# Designing a nanobody against a RimP N-terminal domain protein

The target is a Lachnospiraceae protein annotated as containing the N-terminal domain of the ribosome maturation factor RimP. The binder is a 125-residue nanobody.

Target sequence: MRHEIKKIAKITDELTTFFLEYNAKIVEIKLEETGENKIISVLAKQIDNVDEVIKEIKEHLSYERAIEMEEYYWELTGESECHDGLSLVGVMVDEASLDYSIEDSFVYVELIRKHEVQRKKK

Starting nanobody: QVQLVESGGGSVQAGGSLRLSCAASGKTSSINNLGWFRQAPGKEREGVAALYTGDGTTYYADSVKGRFTVSLDNAKNTVYLQMNSLKPEDTALYYCAASVLLQPVGLDEEKYDYWGQGTQVTVSA

Structure prediction before any mutation:
Amino acid sequence: MRHEIKKIAKITDELTTFFLEYNAKIVEIKLEETGENKIISVLAKQIDNVDEVIKEIKEHLSYERAIEMEEYYWELTGESECHDGLSLVGVMVDEASLDYSIEDSFVYVELIRKHEVQRKKK
Amino acid sequence: QVQLVESGGGSVQAGGSLRLSCAASGKTSSINNLGWFRQAPGKEREGVAALYTGDGTTYYADSVKGRFTVSLDNAKNTVYLQMNSLKPEDTALYYCAASVLLQPVGLDEEKYDYWGQGTQVTVSA
Repeated sequence: MRHEIKKIAKITDELTTFFLEYNAKIVEIKLEETGENKIISVLAKQIDNVDEVIKEIKEHLSYERAIEMEEYYWELTGESECHDGLSLVGVMVDEASLDYSIEDSFVYVELIRKHEVQRKKK
Repeated sequence: QVQLVESGGGSVQAGGSLRLSCAASGKTSSINNLGWFRQAPGKEREGVAALYTGDGTTYYADSVKGRFTVSLDNAKNTVYLQMNSLKPEDTALYYCAASVLLQPVGLDEEKYDYWGQGTQVTVSA
């Protein structure tokens, strides 16, 4: 709840920076609120090193969200201009999925951040 | 699109063994979780075993732990379920399932996106 807008913006900032550092020529971002979920979708196209991008995404976005770690990292980095990479994104989201094509040089990442009340019901 | 085809089902006496196979085809590069589920007549479908492809972590229902082993052959895109010490209560239609989520999903049926048609396992007393 606290800093929710800034956290969503930080997630998009980290993903955009990541893809641009891998020379993506096109980065499309969609932010959507559906019921109790916030959905962040990023489609990056014309990437030079898709294999390495996929490896980095799988390494850093495969962890479960940890509310204690999210708040800890936010207190340390949330107001920082420095980018903390995909590891910060990984602890801030409930679900992550990846679709890609090496041949067509695109990567699509979909992230779901659930409302705090919904998470407590689990 | 991912398609899953199970095989290896059949009839066996209690104490016997069977090995189920599930061949995955299509866009399999997006699959990070593979699982086995089963449904006995008149019962709800339940998780049996699952494997996370990221680090090879496996999950088992308590009722099959120590008797069943899930494994993956990456080269063939095939997941296996080795079933040993079979009991009549293991009689069920066994389904292979796959999830596109990057995180491990274990035996959480709701997190699985693709499902096979199932293969029957019958264990007689």

The target's site spans a helix bearing Ile54, Lys58 and Leu61, a loop from Ser62 to Arg65, and a strand from Asp94 to Tyr100. Numbering runs sequentially along each chain, not by an antibody scheme, and residues belong to the binder unless marked as the target's.

All structures and outcomes here are computed, not measured. Each round mutates the working design, meaning the best so far, and is compared with it.

## Round 1

Q: Is the Val100Thr and Leu101Asn variant predicted to bind better or worse?

A: Far worse, so both mutations are dropped. In CDR3, Val100 grazes target Ala96 to Leu98, and Leu101 rests against target Glu95. The variant finds no reliable placement. Making both residues polar may weaken packing along the strand, but neither can be blamed alone.

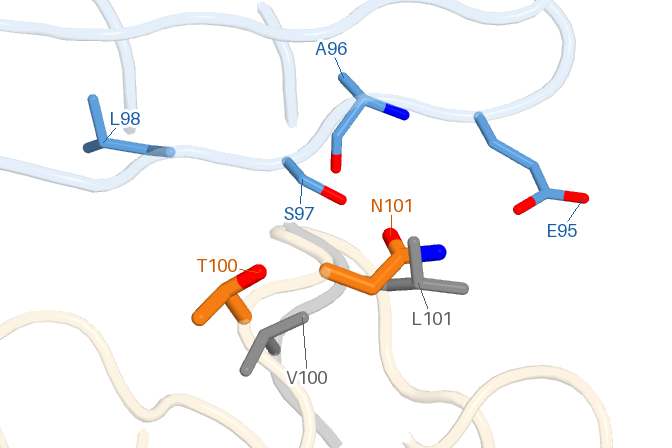
Val100Thr and Leu101Asn beside target Glu95 to Leu98, with old side chains gray, new ones orange and target residues blue. Here and below, any dashes link polar atoms that lie close in one sampled model; the text counts only contacts that most of the models share.

## Round 2

Q: Does Ser29Asn gain or lose predicted affinity?

A: It gains, and joins the working design. In CDR1, Ser29 packs against and hydrogen-bonds to target Tyr100. Asn29 keeps the packing and bonds to that tyrosine's backbone instead, which its longer amide side chain may reach more easily.

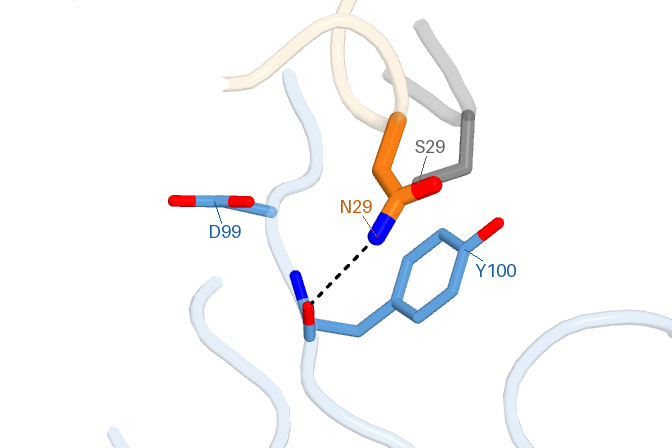
Ser29Asn with target Asp99 and Tyr100.

## Round 3

Q: Would Val100Arg with Gln103Lys be expected to bind more weakly or more strongly?

A: More strongly, most likely, and both carry forward. Gln103 hydrogen-bonds to the backbone of target Asp94 and Ala96. Lys103 bonds instead to the backbone of target Tyr63, Gly90 and Val93, and extends its packing to target Val93 and Asp94. Its amine plausibly suits backbone carbonyls in this acidic region.

Arg100 only brushes the strand, where Val100 lay against target Ser97. In CDR1, Lys27 gains contact with target Tyr100, while Asn29 trades its bond there for one to target Lys58. Neither mutation's share is isolated.

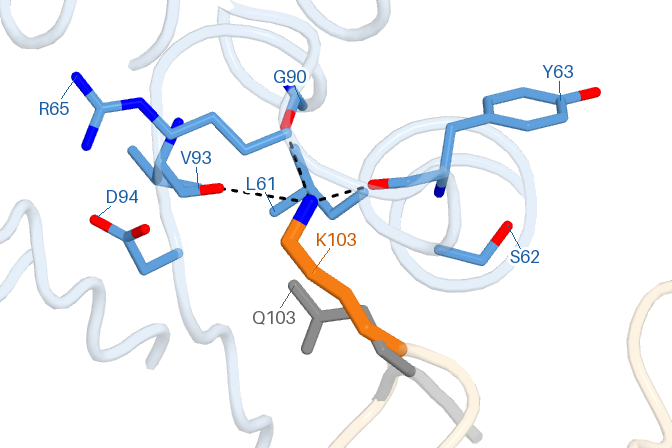
Gln103Lys among target Tyr63, Gly90, Val93 and Asp94.

## Round 4

Q: True or false: Ser30Ile with Glu110Ser favors predicted binding.

A: False; it is about the same, and neither is kept. CDR1 position 30 shifts its packing from target Tyr100 to target Asp99. Lys27 loses its hold on target Tyr100 as Asn29 regains a bond there, perhaps an even trade. CDR3 position 110 makes no lasting contact either way.

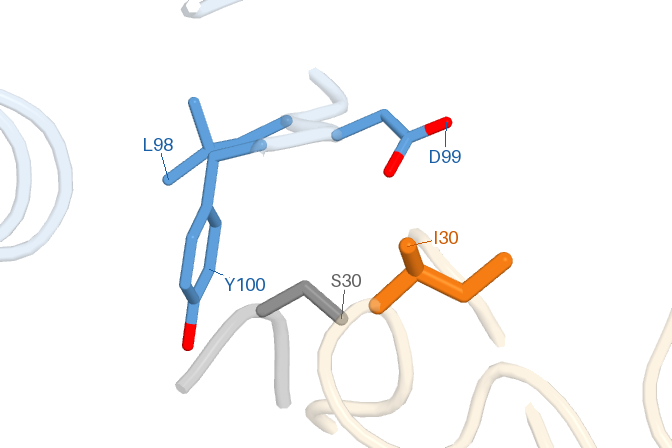
Ser30Ile beside target Leu98, Asp99 and Tyr100.

## Round 5

Q: Does Ile31Val weaken predicted binding?

A: No, it is essentially unchanged, so Ile31 stays. Both CDR1 side chains only skim target Lys58, so one methyl group probably matters little. Arg100 picks up a hydrogen bond to target Ser97, without evident benefit.

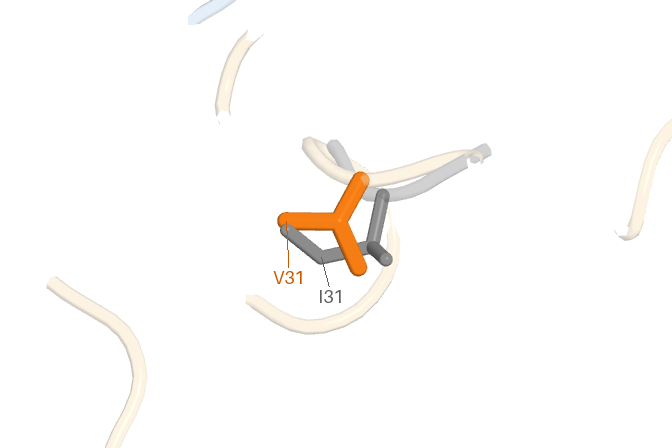
Ile31Val, with no target residue near enough to draw.

## Round 6

Q: Does the Tyr52His and Leu102Arg variant retain less predicted affinity?

A: Yes, far less, and it is discarded. Tyr52 in CDR2 hydrogen-bonds to target Ser62. Leu102 in CDR3 lies against target Ala96 to Leu98, pairing backbone to backbone with that alanine. The variant has no dependable docking position. A charged arginine in this largely nonpolar spot is a plausible cause, though it is not tested alone.

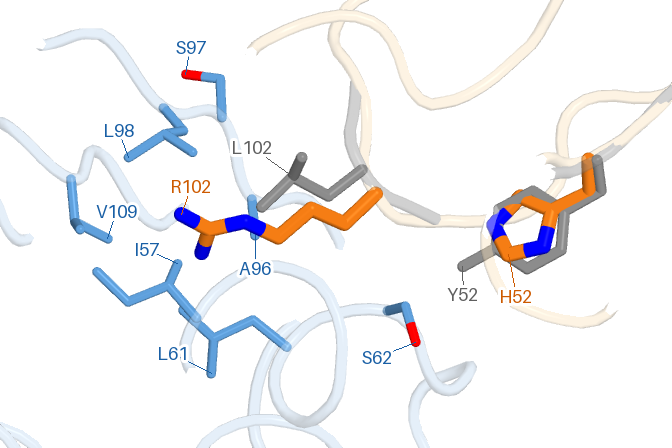
Leu102Arg and Tyr52His laid onto the earlier design's pose, near target Leu61, Ser62, Ala96 and Leu98.

## Round 7

Q: Is Ser30Pro expected to bind better or worse?

A: Far worse; Ser30 stays. Proline keeps serine's packing on target Tyr100 and adds target Leu98, so contacts do not explain the drop. Its rigid ring and missing backbone NH may strain CDR1.

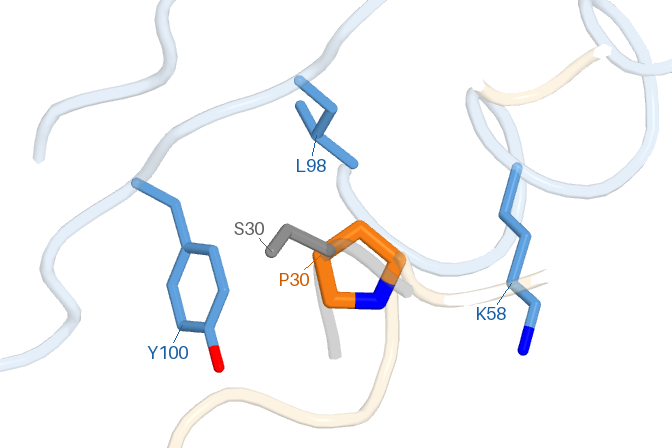
Ser30Pro with target Lys58, Leu98 and Tyr100.

## Round 8

Q: Does Ser30Ile alone gain or lose predicted affinity?

A: Neither, and it is not adopted. Packing again moves from target Tyr100 to target Asp99, a poor partner for a nonpolar side chain. Lys27 lets go of target Tyr100, and Asn29 of target Lys58. The similar outcome in round 4 suggests that Glu110Ser contributes little.

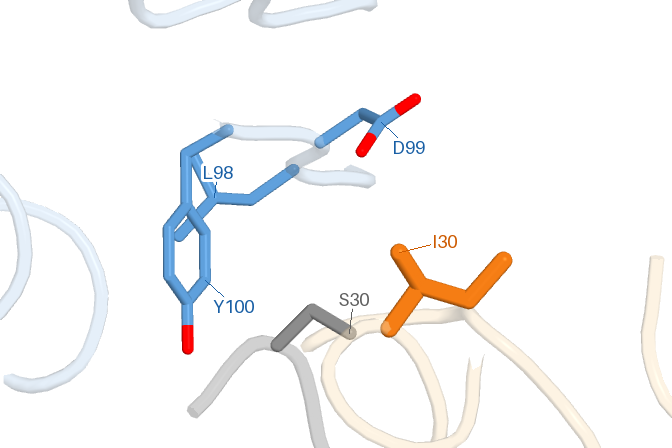
Ser30Ile next to target Leu98, Asp99 and Tyr100.

## Round 9

Q: Would Arg100Leu with Pro104Gln be predicted to bind more weakly or more strongly?

A: Much more weakly, so both are dropped. Arg100 lightly touches the target's strand, and Pro104 sits against target Glu64. The variant cannot be placed with confidence. Losing proline may loosen CDR3, and losing arginine removes a positive charge near an acidic surface; either could contribute.

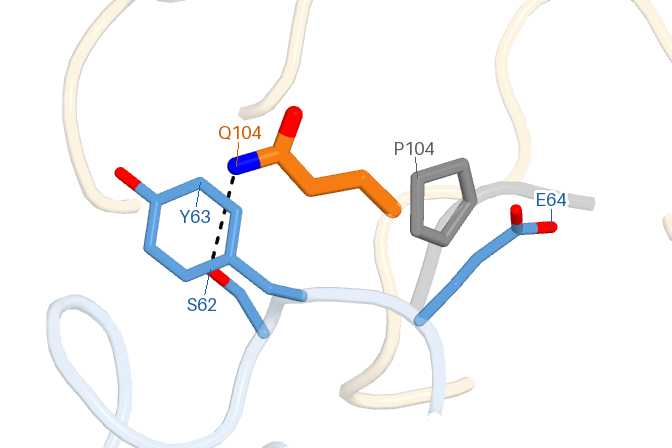
Pro104Gln beside target Ser62, Tyr63 and Glu64.

## Round 10

Q: True or false: Thr28Asp with Ile31Glu favors predicted binding.

A: False; it disfavors binding in the model, and neither is kept. Both original CDR1 residues graze target Lys58, yet neither acid forms a salt bridge with it. Asp28 just brushes target Tyr100, and Glu31 has no lasting contact. Asn29 also stops packing on that tyrosine. Extra negative charge may suit this generally acidic site poorly.

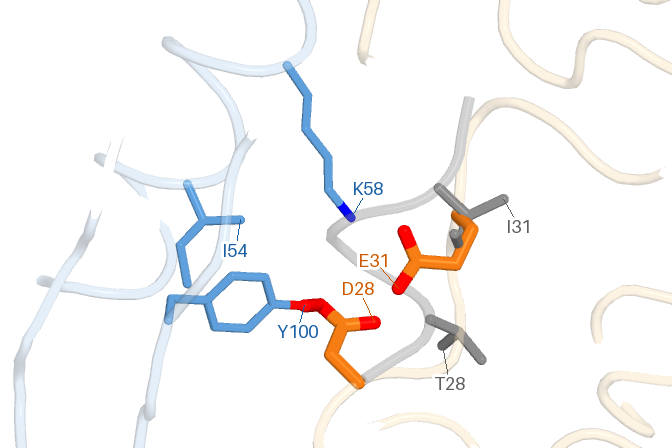
Thr28Asp and Ile31Glu with target Ile54, Lys58 and Tyr100.

## Round 11

Q: Does Tyr52Thr weaken predicted binding?

A: No, it strengthens it, and Thr52 enters the working design. Tyrosine's hydrogen bonds to target Ser62 disappear, threonine makes no steady contact, and Lys103 also leaves that serine. The contacts do not explain the gain; perhaps a smaller residue lets the loops settle better.

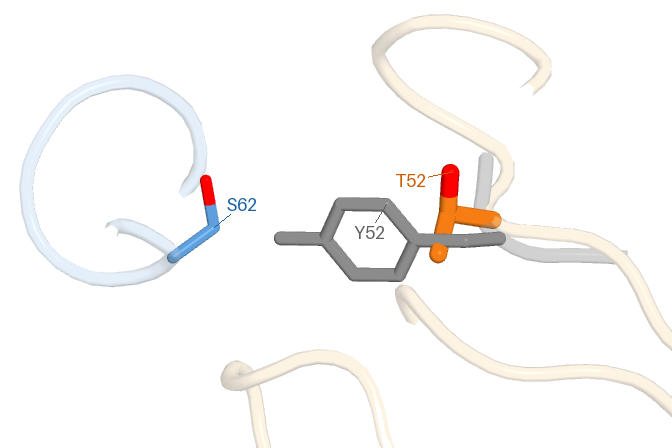
Tyr52Thr with target Ser62.

## Round 12

Q: Does the Ile31Val and Asp55Lys variant retain less predicted affinity?

A: No, about the same, and neither carries forward. Position 31 now bonds to target Lys58 through its backbone, which valine does equally well. CDR2 position 55 stays clear of the target with either charge. Thr53 gains a hydrogen bond to target Lys58, to no clear advantage.

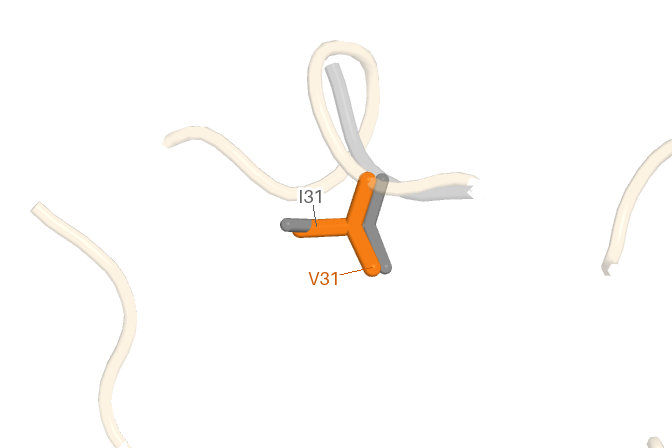
Ile31Val, with no target residue close enough to appear.

## Round 13

Q: Is Thr28Ile with Ser30Ile predicted to bind better or worse?

A: Better, and both are kept. Ser30 by now lies against target Leu98 and Tyr100; Ile30 retains both and reaches target Ile54, a nonpolar cluster suited to isoleucine. Ile28 loses threonine's faint contacts. Asn29 swaps its backbone bonds for a side-chain bond to target Tyr100, and Thr53 bonds to target Lys58.

Since Ser30Ile is neutral in rounds 4 and 8, the gain may depend on Ile28, on Thr52, or on the combination.

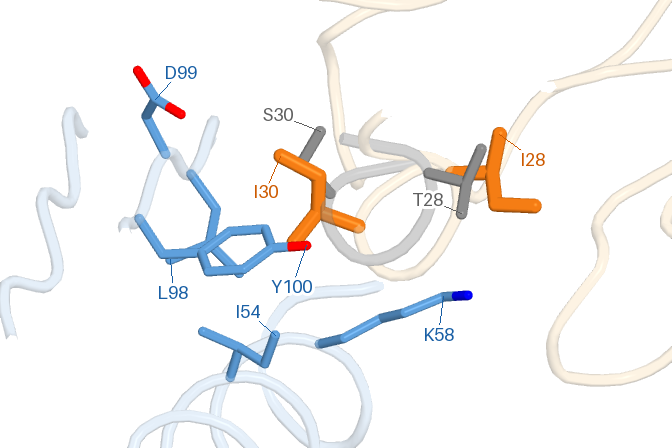
Ser30Ile and Thr28Ile near target Ile54, Leu98 and Tyr100.

## Round 14

Q: Does Leu101Asp gain or lose predicted affinity?

A: It loses a great deal; Leu101 stays. Aspartate still lies against target Glu95 and adds a hydrogen bond to the backbone of target Ala96, but repulsion between the two acids probably outweighs this. CDR1 also loses contacts with target Ile54 and Tyr100.

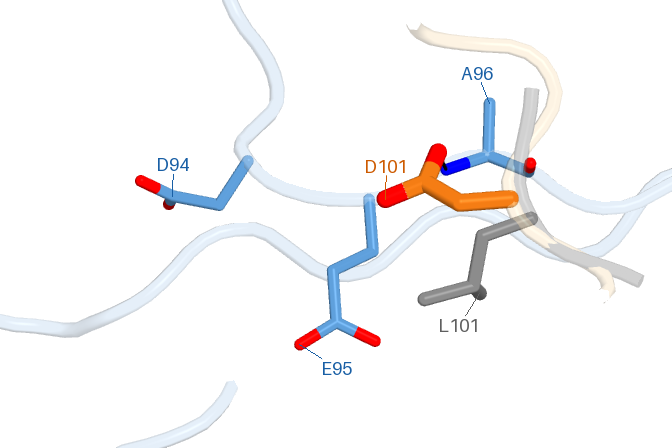
Leu101Asp beside target Asp94, Glu95 and Ala96.

## Round 15

Q: Would Leu101Phe be expected to bind more weakly or more strongly?

A: Probably neither, so leucine remains. Phenylalanine likewise rests on target Glu95, and Lys111 regains a salt bridge to that glutamate. Either nonpolar side chain can apparently cover glutamate's carbon stem.

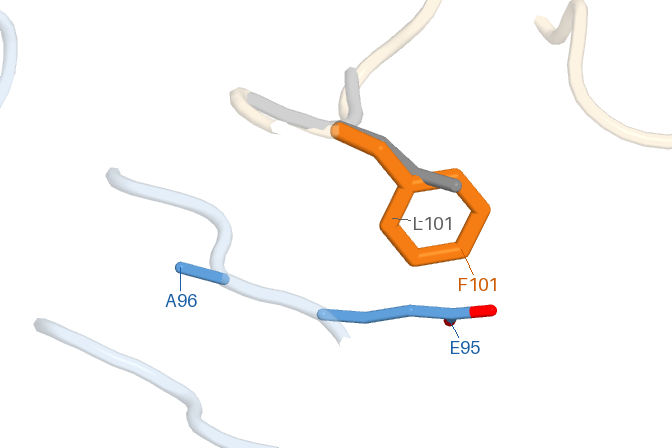
Leu101Phe with target Glu95 and Ala96.

## The best design and what the target wants

The best design comes from round 13 and carries Thr28Ile, Ser29Asn, Ser30Ile, Tyr52Thr, Val100Arg and Gln103Lys. It is predicted to bind far better than the starting nanobody, with a confidently modelled interface.

Final nanobody: QVQLVESGGGSVQAGGSLRLSCAASGKINIINNLGWFRQAPGKEREGVAALTTGDGTTYYADSVKGRFTVSLDNAKNTVYLQMNSLKPEDTALYYCAASRLLKPVGLDEEKYDYWGQGTQVTVSA

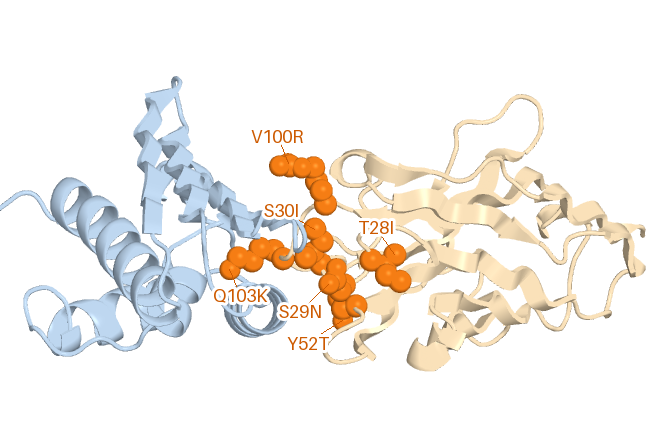
The final complex, target pale blue and binder pale orange, with side chains that differ from the start as orange spheres.

In CDR3, the predictions favor leucine or phenylalanine at 101, over target Glu95. Leu102 nestles against target Lys58, Leu61 and Ala96, pairing with the alanine's backbone. Lys103 bonds to the backbone of target Tyr63 and Gly90, and Arg100 to target Ser97, though their benefit appears only as a pair.

In CDR1, the predictions favor asparagine at 29, against target Tyr100, and, alongside Ile28 and Thr52, isoleucine at 30, against target Ile54, Leu98 and Tyr100. Lys27 supplies a salt bridge to target Asp99, while position 31 accepts isoleucine or valine. In CDR2, threonine is preferred to tyrosine at 52, and Thr53 bonds to target Lys58.

The predictions argue against aspartate at 101, proline at 30, and acids at 28 and 31 together. Polar residues at 100 and 101 together, arginine at 102 and loss of Pro104 also call for caution, though each is seen only in a double mutant.